The target was a DUF302 domain-containing protein from Caloramator.

Target sequence: MDKFIYEIEVNKRYEDVLDEIAEKLEKAKFGVIWRLNFQDKLKEKGVAYDGNFTILEVCNPYKAKEALEKDVKVGYFLPCKIAVYEEADKVKVGFMDPEYILKNFENEGLNEIAKHVKETIISIINNLK

Starting antibody Fv, numbered sequentially along each chain: VH: EVQLQQSGPELVQPGASVKISCKTSGYTLFISAIHWVKQSHGKSLEWIGGIDPNIDRISYKQSFKDKATLTVDKSSSTAYMELNSLTSEDSAVYYCATLSQAYWGQGTLVTVSA VL: DILLTQSPAILSVSPGERVSFSCRASQSISTSLHWFQQRINGSPRLLIEYTTELESGIPSRFSGSGSGTDFTLTINSVESEDIADYYCQQSSGFRRTFGSGTKLEIK

Backbone model:
Amino acid sequence: MDKFIYEIEVNKRYEDVLDEIAEKLEKAKFGVIWRLNFQDKLKEKGVAYDGNFTILEVCNPYKAKEALEKDVKVGYFLPCKIAVYEEADKVKVGFMDPEYILKNFENEGLNEIAKHVKETIISIINNLK
Amino acid sequence: EVQLQQSGPELVQPGASVKISCKTSGYTLFISAIHWVKQSHGKSLEWIGGIDPNIDRISYKQSFKDKATLTVDKSSSTAYMELNSLTSEDSAVYYCATLSQAYWGQGTLVTVSA
Amino acid sequence: DILLTQSPAILSVSPGERVSFSCRASQSISTSLHWFQQRINGSPRLLIEYTTELESGIPSRFSGSGSGTDFTLTINSVESEDIADYYCQQSSGFRRTFGSGTKLEIK
């Protein structure tokens, strides 16, 4: 759980956490460019799923541009995805660690960008408590 | 540095329309929603609505649904609010705000002459 | 339609005093309550977001507390530059509601 995912538990309602993290991400220049609620999406396709799980795709366009200029293959991992979901009546918020994911590119410029993005998003997620 | 520059004061006749601009700089407009707020002289702040061009979302307070129209021109990094069918009740200062309302424009005074 | 009730309408205090502003919501809003300052002829200025989170550049004499329906903005030691109107605001998704405001006066 802790090797490539950073995740915390938040003692707030699922819908309130979704609202708050979106606002805080946008204030930090990470636009929320896409949302996927799995329950709604699967229901639209005729498949029942009784869980609360939402993916937010977020992008700081300046950091994304820098990363793509370093190595265009980083695009396989963009935009950053943040998960908000319920498990055992607890709300959890997390994302994949970009330093861990991008370390195999062996590119110092990418590592610096990944560290900055990681530190920024962790700070935002921790402020949800 | 993030800045919001609003268009200048407007003096208009009843029944006319006005379009207020809010030009953003220091960040790209599509990152964050723009919110619009009304303040009549000596009165409290009143939320009008907001527009998020990222996900094509616009929302209005019910009392403003037929009064205000929010739009965005991404190419000029400018948000707009149009107020129609103006009456003396629409005389106010109008603000735009962005980045979770951490940044506000300087306000636009609209005066509807009787 | 969440209503925010601010009280009192006017606070009049001496420099250096501790002052508290009250905001009460008509229903629970968890911690989604924000505080704004507006000086005469100025634009609103965000002081605190999400009940307790002090905005960058705001003096540490400002603090916020509360949850659910009852919220407080506190100035630990009032300074003359704090003469302003103070508004609470709630957020729910994309929508916002303001309180009616409290005017701070310095004796």
């Amino acid at each position: 759980m802790d090797k490539f995912i950073y995740e915390i538990e938040v003692n707030k309602r699922y819908e309130d956490v979704l609202d708050e993290i979106a606002e805080k991400l946008e204030k930090a220049k990470f636009g929320v460019i896409w949302r996927l609620n799995f329950q709604d999406k699967l229901k639209e396709k005729g498949v029942a799923y009784d869980g609360n799980f939402t993916i937010l795709e977020v992008c700081n366009p300046y950091k994304a541009k820098e990363a793509l200029e370093k190595d265009v293959k980083v695009g396989y991992f963009l935009p950053c995805k943040i998960a908000v979901y319920e498990e055992a009546d607890k709300v959890k918020v997390g994302f994949m660690d970009p330093e861990y994911i991008l370390k195999n590119f062996e590119n110092e410029g990418l590592n610096e960008i990944a560290k900055h993005v990681k530190e920024t998003i962790i700070s935002i997620i921790n402020n949800l408590k | 540095e993030v800045q919001l520059q609003q268009s200048g004061p407007e003096l208009v006749q009843p029944g006319a329309s006005v379009k207020i601009s809010c030009k953003t700089s220091g960040y790209t407009l599509f990152i964050s929603a723009i919110h619009w707020v009304k303040q009549s002289h000596g009165k409290s702040l009143e939320w009008i609505g907001g527009i998020d061009p990222n996900i094509d979302r616009i929302s209005y307070k019910q009392s403003f649904k037929d009064k205000a129209t929010l739009t965005v021109d991404k190419s000029s990094s400018t948000a707009y609010m149009e107020l129609n069918s103006l009456t003396s009740e629409d005389s106010a200062v109008y603000y735009c705000a962005t980045l979770s309302q951490a940044y506000w424009g300087q306000g636009t005074l609209v005066t509807v002459s009787a | 339609d969440i209503l925010l009730t601010q009280s009192p309408a006017i606070l009049s205090v001496s420099p250096g005093e501790r002052v508290s502003f009250s905001c009460r919501a008509s229903q629970s809003i968890s911690t989604s309550l924000h505080w704004f300052q507006q000086r005469i002829n100025g634009s609103p200025r965000l002081l605190i977001e999400y009940t307790t989170e002090l905005e960058s550049g705001i003096p540490s004499r400002f603090s916020g507390s509360g949850s659910g329906t009852d919220f407080t903005l506190t100035i630990n030691s009032v300074e003359s530059e704090d003469i302003a109107d103070y508004y609470c605001q709630q957020s729910s998704g994309f929508r916002r509601t303001f309180g009616s405001g409290t005017k701070l006066e310095i004796k």

All structures and binding effects here were computed, and only experiments could confirm them.

The first design combined heavy Thr28Ile with light Glu49Asp. Heavy Thr28 had rested against target Tyr62 and shared a backbone hydrogen bond with it, while light Glu49, in the framework, had formed a salt bridge with target Lys27. The pair was predicted to bind more tightly than the start and became the template for further replacements. Light Asp49 kept the bridge with a shorter side chain. Heavy Ile28 made no lasting contact, but its CDR-H1 neighbour Tyr27 now lay against target Pro61 and Tyr62, so a resettled loop may have contributed.

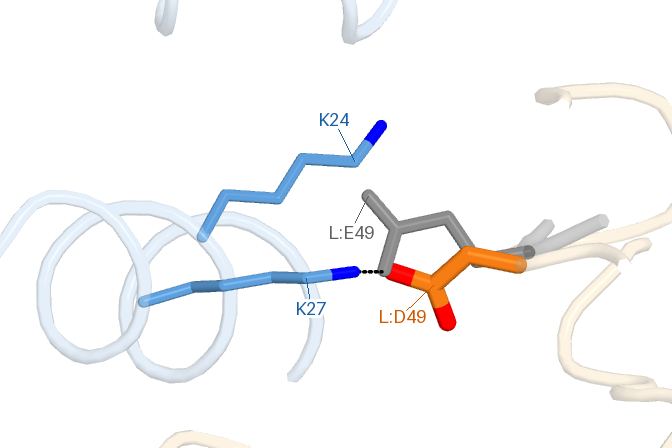
Light Glu49Asp, with the old side chain gray, the new one orange, and target Lys24 and Lys27 blue. Here and below, any dashes link polar atoms that lie close in one sampled model; only those that persist from model to model count as bonds in the text.

The second design paired heavy Arg57Lys with heavy Ser100Leu. Arg57, in CDR-H2, had sat near the like-charged target Arg35. Ser100, in CDR-H3, had hydrogen-bonded to target Glu23 and touched both it and Lys27. The bottom line was far poorer predicted binding, and the template stayed. The complex could not be modelled reliably, but leucine lacks a hydroxyl and may have been too bulky for this polar site.

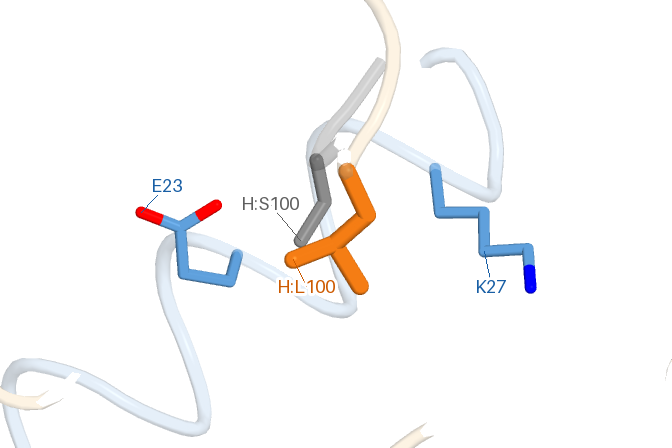
Heavy Ser100Leu beside target Glu23 and Lys27.

The third design joined heavy Ser100Leu to light Gly93Ala, replacing the serine beside target Glu23 and Lys27 and a CDR-L3 glycine that had a backbone hydrogen bond with target Asp19. Under these replacements, computed affinity fell far below the template's. No dependable binding geometry emerged. Suspicion fell on the recurring leucine, although the added methyl group could also have strained the light-chain loop.

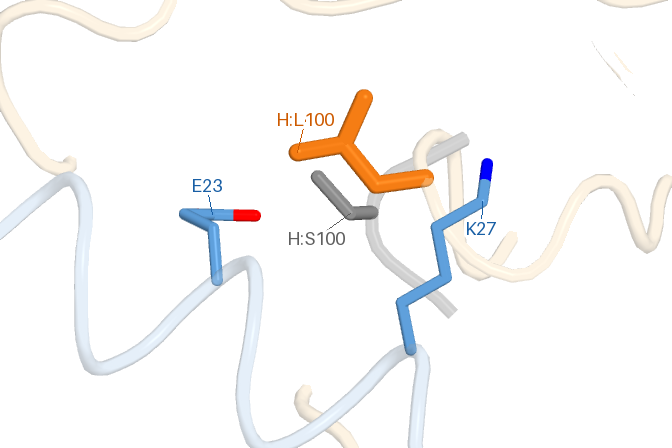
Heavy Ser100Leu with target Glu23 and Lys27.

Next came heavy Ala33Leu and light Arg96Tyr. The alanine, in CDR-H1, had made a backbone hydrogen bond with target Glu26, and the arginine, in CDR-L3, a salt bridge with target Glu23. Compared with the template, this design produced much looser predicted binding. Heavy Leu33 only grazed target Glu26, and light Tyr96 offered target Glu23 a hydrogen bond without a complementary charge. Two other light-chain hydrogen bonds appeared, but heavy Tyr27 and Ile31 lost packing. The missing charge, a disturbed CDR-H1, or both could have been responsible.

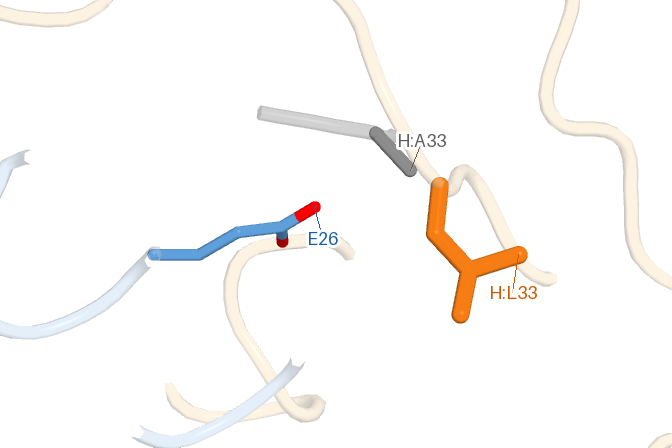
Heavy Ala33Leu beside target Glu26.

The fifth design tried light Asp49Glu, a reversion at the salt bridge to target Lys27, with light Glu53Asp in CDR-L2. Light Glu53 had paired with target Lys24 while lying near the acidic target Glu20. The variant was expected to associate about as readily as the template and was not kept. Both bridges survived, as did the nearby like charge, and light Glu49 added packing against target Lys27. Charge seemed to matter more than length here, unless opposing effects cancelled.

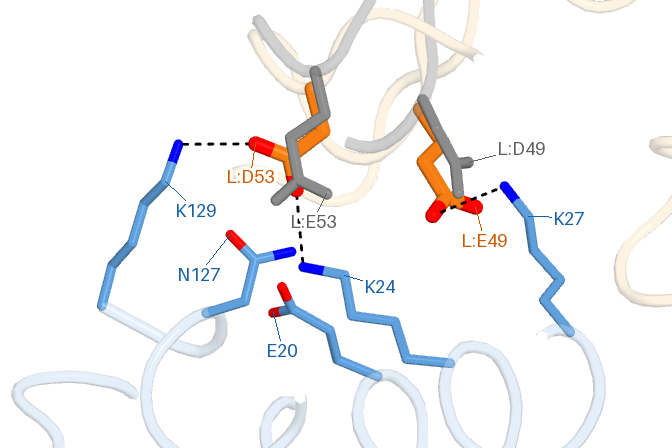
Light Asp49Glu and Glu53Asp among target residues including Glu20, Lys24 and Lys27.

The sixth design combined heavy Ser100Leu, at the contact with target Glu23 and Lys27, and light Tyr50Arg. The CDR-L2 tyrosine had lain against target Glu20 and Lys24. The prediction flagged this pair as far looser than the template, and it yielded no trustworthy structure. Heavy Leu100 had now fared badly with three different partners, which implicated it, though it was never tested alone and losing the aromatic ring may also have hurt.

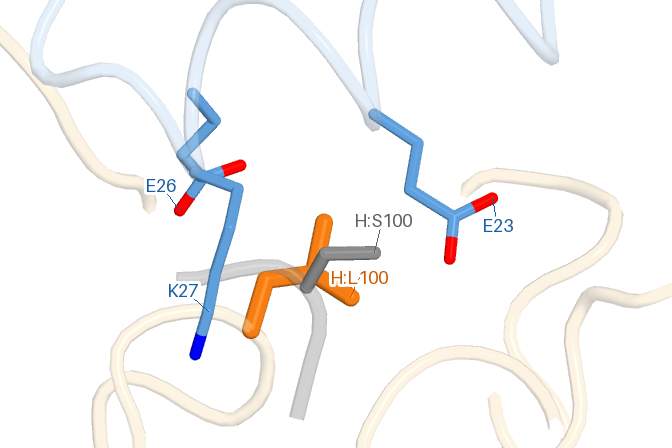
Heavy Ser100Leu near target Glu23, Glu26 and Lys27.

The seventh design introduced heavy Ile55Ala and light Ser92Phe. The CDR-H2 isoleucine had packed against Ile33 on a target strand, whereas the CDR-L3 serine had scarcely reached target Asp19. The net result was poorer modelled binding than the template's. Light Phe92 leaned on target Asp16, but heavy Ala55 held no stable contact, and light Gly93 lost its hydrogen bond to target Asp19. A ring against an acid was probably poor compensation for a contact between two hydrophobic side chains.

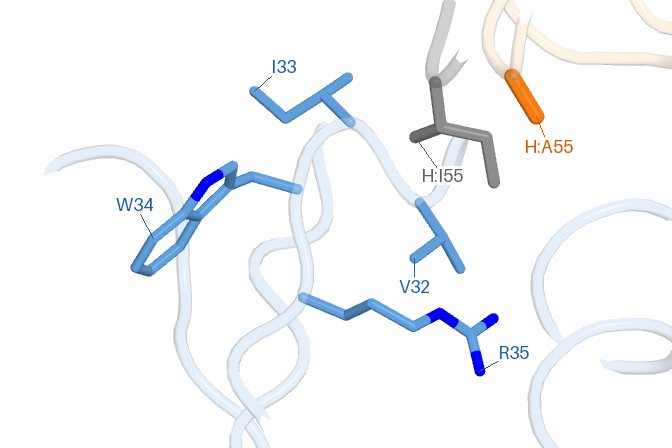
Heavy Ile55Ala beside target Val32, Ile33, Trp34 and Arg35.

Heavy Phe30Leu and heavy Asn54Gly followed. The CDR-H1 phenylalanine had touched target Pro61, and the CDR-H2 asparagine had brushed target Val32 and Ile33. Predicted affinity hardly moved, so the template was retained. Heavy Leu30 no longer engaged the target steadily, while heavy Gly54 remained as marginal as its predecessor. Neither original side chain appeared essential in this template.

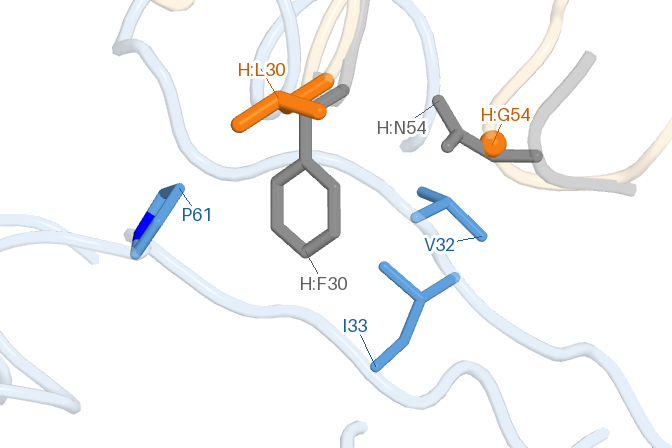
Heavy Phe30Leu and Asn54Gly with target Val32, Ile33 and Pro61.

The ninth design carried heavy Ile31Val and heavy Arg57Gln. The CDR-H1 isoleucine had nestled against target Lys29, Gly31 and Pro61, and the arginine had been close to target Arg35. These replacements produced computed binding roughly equivalent to the template's and were not adopted. Valine, also branched and hydrophobic, kept the same partners. Glutamine removed the like-charge pairing but found no steady contact. Heavy Tyr27 gained packing and heavy Ser100 lost some, so small effects may have balanced.

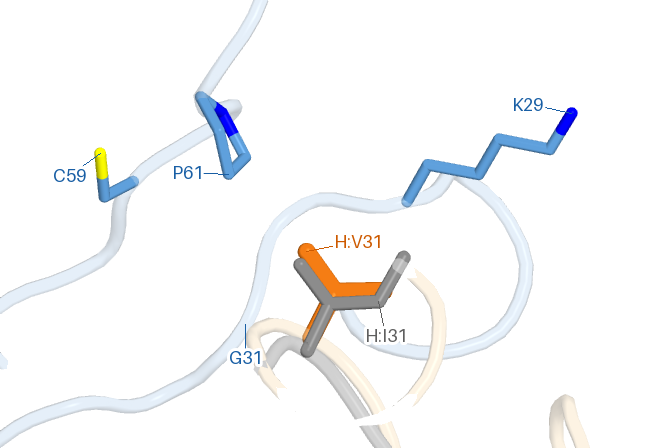
Heavy Ile31Val amid target Lys29, Gly31, Cys59 and Pro61.

The tenth design used heavy Arg57Met and light Glu53Pro, replacing the arginine near target Arg35 and the acid bridged to target Lys24. It was predicted to associate far less readily than the template, and its placement on the target was uncertain. Since a neutral residue at heavy position 57 had just been tolerated, proline was the likelier cause. It could not form the salt bridge and may have distorted CDR-L2.

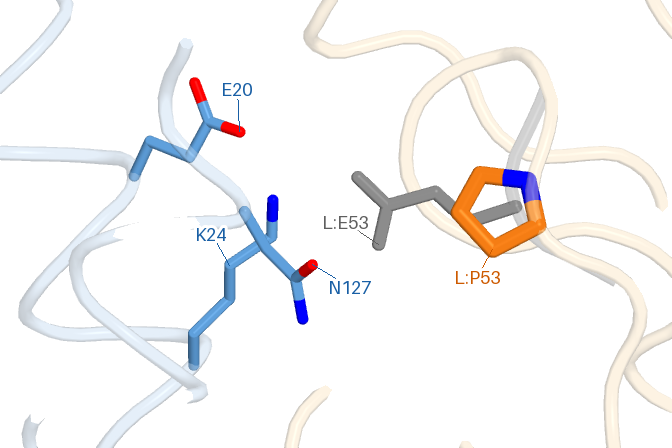
Light Glu53Pro near target Glu20, Lys24 and Asn127.

The eleventh design coupled heavy Leu99Gly with light Glu53Asp. The CDR-H3 leucine had pressed against target Glu26, and the glutamate had bridged to target Lys24. The calculation marked this pair as tighter, and it became the template. Light Asp53 preserved the bridge. Heavy Gly99 made a backbone hydrogen bond with target Glu26, and heavy Thr98 and Ser100 also bonded to that acid, although heavy Ala33 stopped doing so. Removing the leucine plausibly let the loop close around the carboxylate. The earlier neutral result involving light Glu53Asp supported this reading without proving it.

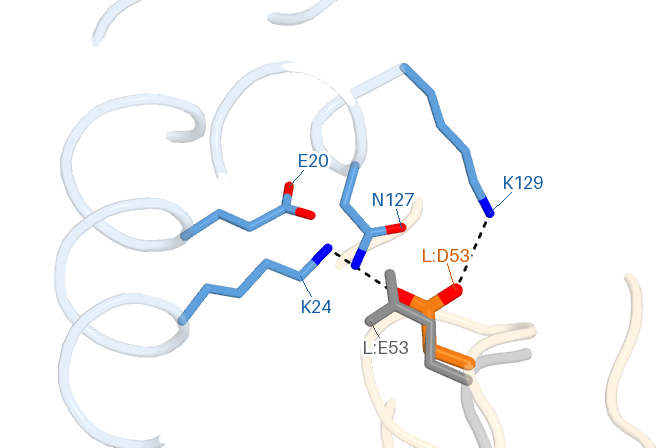
Light Glu53Asp with target Glu20, Lys24, Asn127 and Lys129.

The twelfth design tested heavy Ser100Asp and light Tyr50Val. The serine had by now touched target Glu23, Glu26 and Lys27, hydrogen-bonding to Glu26. The tyrosine had covered target Glu20 and Glu23, hydrogen-bonding to the latter. The verdict was much poorer predicted binding than the template's. No reliable contacts could be read, but aspartate would probably have been repelled by the neighbouring glutamates, and valine lacked tyrosine's reach and hydroxyl.

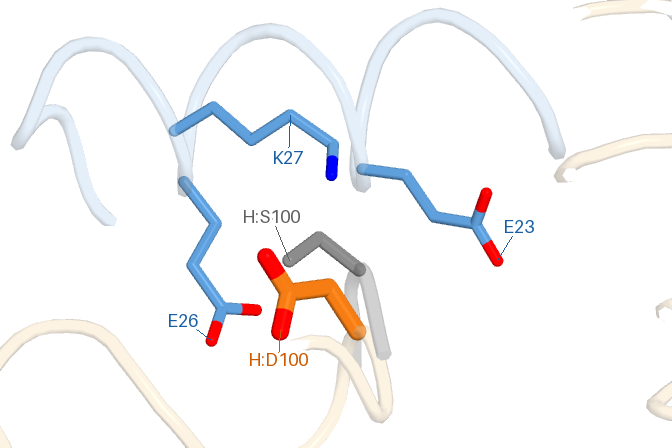
Heavy Ser100Asp beside target Glu23, Glu26 and Lys27.

The thirteenth design made two CDR-L2 replacements, light Thr51Ala and light Glu55Asp. The threonine had no persistent partner on the target, while the glutamate had formed a salt bridge with target Lys27. Computed affinity moved upward, and both were carried into the template. Light Ala51 likewise made no steady contact, and light Asp55 kept the bridge. Light Asp49 was no longer close to target Glu23, which may have eased repulsion, but the contacts otherwise explained little.

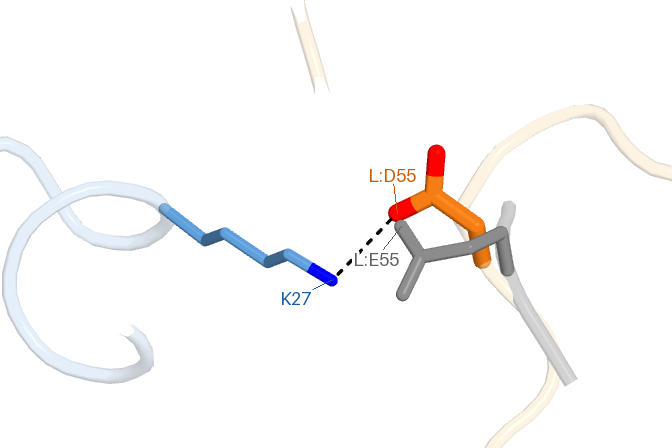
Light Glu55Asp beside target Lys27.

The fourteenth design brought in heavy Gly99Tyr and light Gly93Asn. These glycines had made backbone hydrogen bonds with target Glu26 and Asp19, respectively. Against the template, the pair gave looser predicted binding and was set aside. Both bonds persisted, and heavy Tyr99 even hydrogen-bonded to target Asp19 and packed against target Ala22 and Glu23. However, heavy Ile31 lost contact with target Glu26, and light Asp49 again approached target Glu23. The added bulk may have shifted the fit at a cost greater than the new contacts repaid.

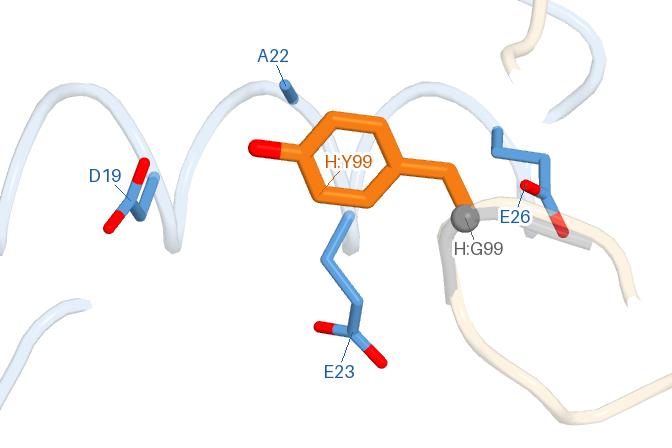
Heavy Gly99Tyr with target Asp19, Ala22, Glu23 and Glu26.

The best design overall was the thirteenth, predicted to bind far better than the start. It carried heavy Thr28Ile and Leu99Gly, together with light Glu49Asp, Thr51Ala, Glu53Asp and Glu55Asp.

Final sequence: VH: EVQLQQSGPELVQPGASVKISCKTSGYILFISAIHWVKQSHGKSLEWIGGIDPNIDRISYKQSFKDKATLTVDKSSSTAYMELNSLTSEDSAVYYCATGSQAYWGQGTLVTVSA VL: DILLTQSPAILSVSPGERVSFSCRASQSISTSLHWFQQRINGSPRLLIDYATDLDSGIPSRFSGSGSGTDFTLTINSVESEDIADYYCQQSSGFRRTFGSGTKLEIK

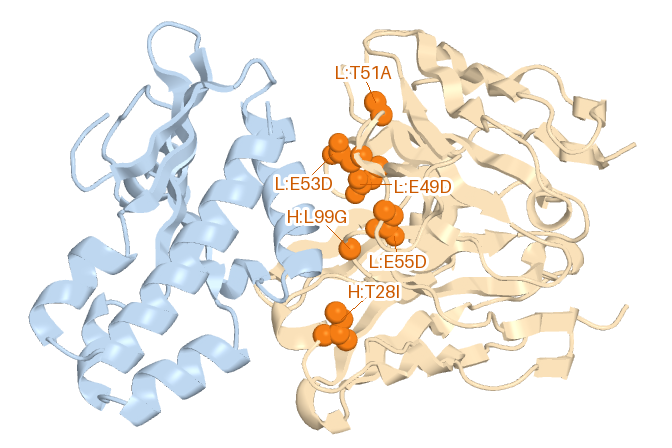
The whole final complex, with the target pale blue, the binder pale orange, and side chains that differ from the start as orange spheres.

The predictions favored a binder that matched the charges along the target's helix. Acids at light 49 and 55 met target Lys27, and one at light 53 met target Lys24, with aspartate at all three in the best design. Light Arg96 and Tyr50 supplied a positive charge and a hydroxyl-bearing ring for target Glu23, while light Gly93 bonded to target Asp19. Small or hydroxyl-bearing residues, heavy Thr98, Gly99 and Ser100, surrounded target Glu26 with hydrogen bonds. Alongside, aromatic and branched hydrophobic residues at heavy 27, 30, 31 and 55 covered the target's strand and its Pro61 and Tyr62.

Because replacements always came in pairs, the cautions for single positions remained inferences. The predictions disfavored bulk at heavy 33, 99 and 100, an acid at heavy 100, trimming heavy Ile55, proline at light 53, and replacing light Tyr50, Gly93 or Arg96.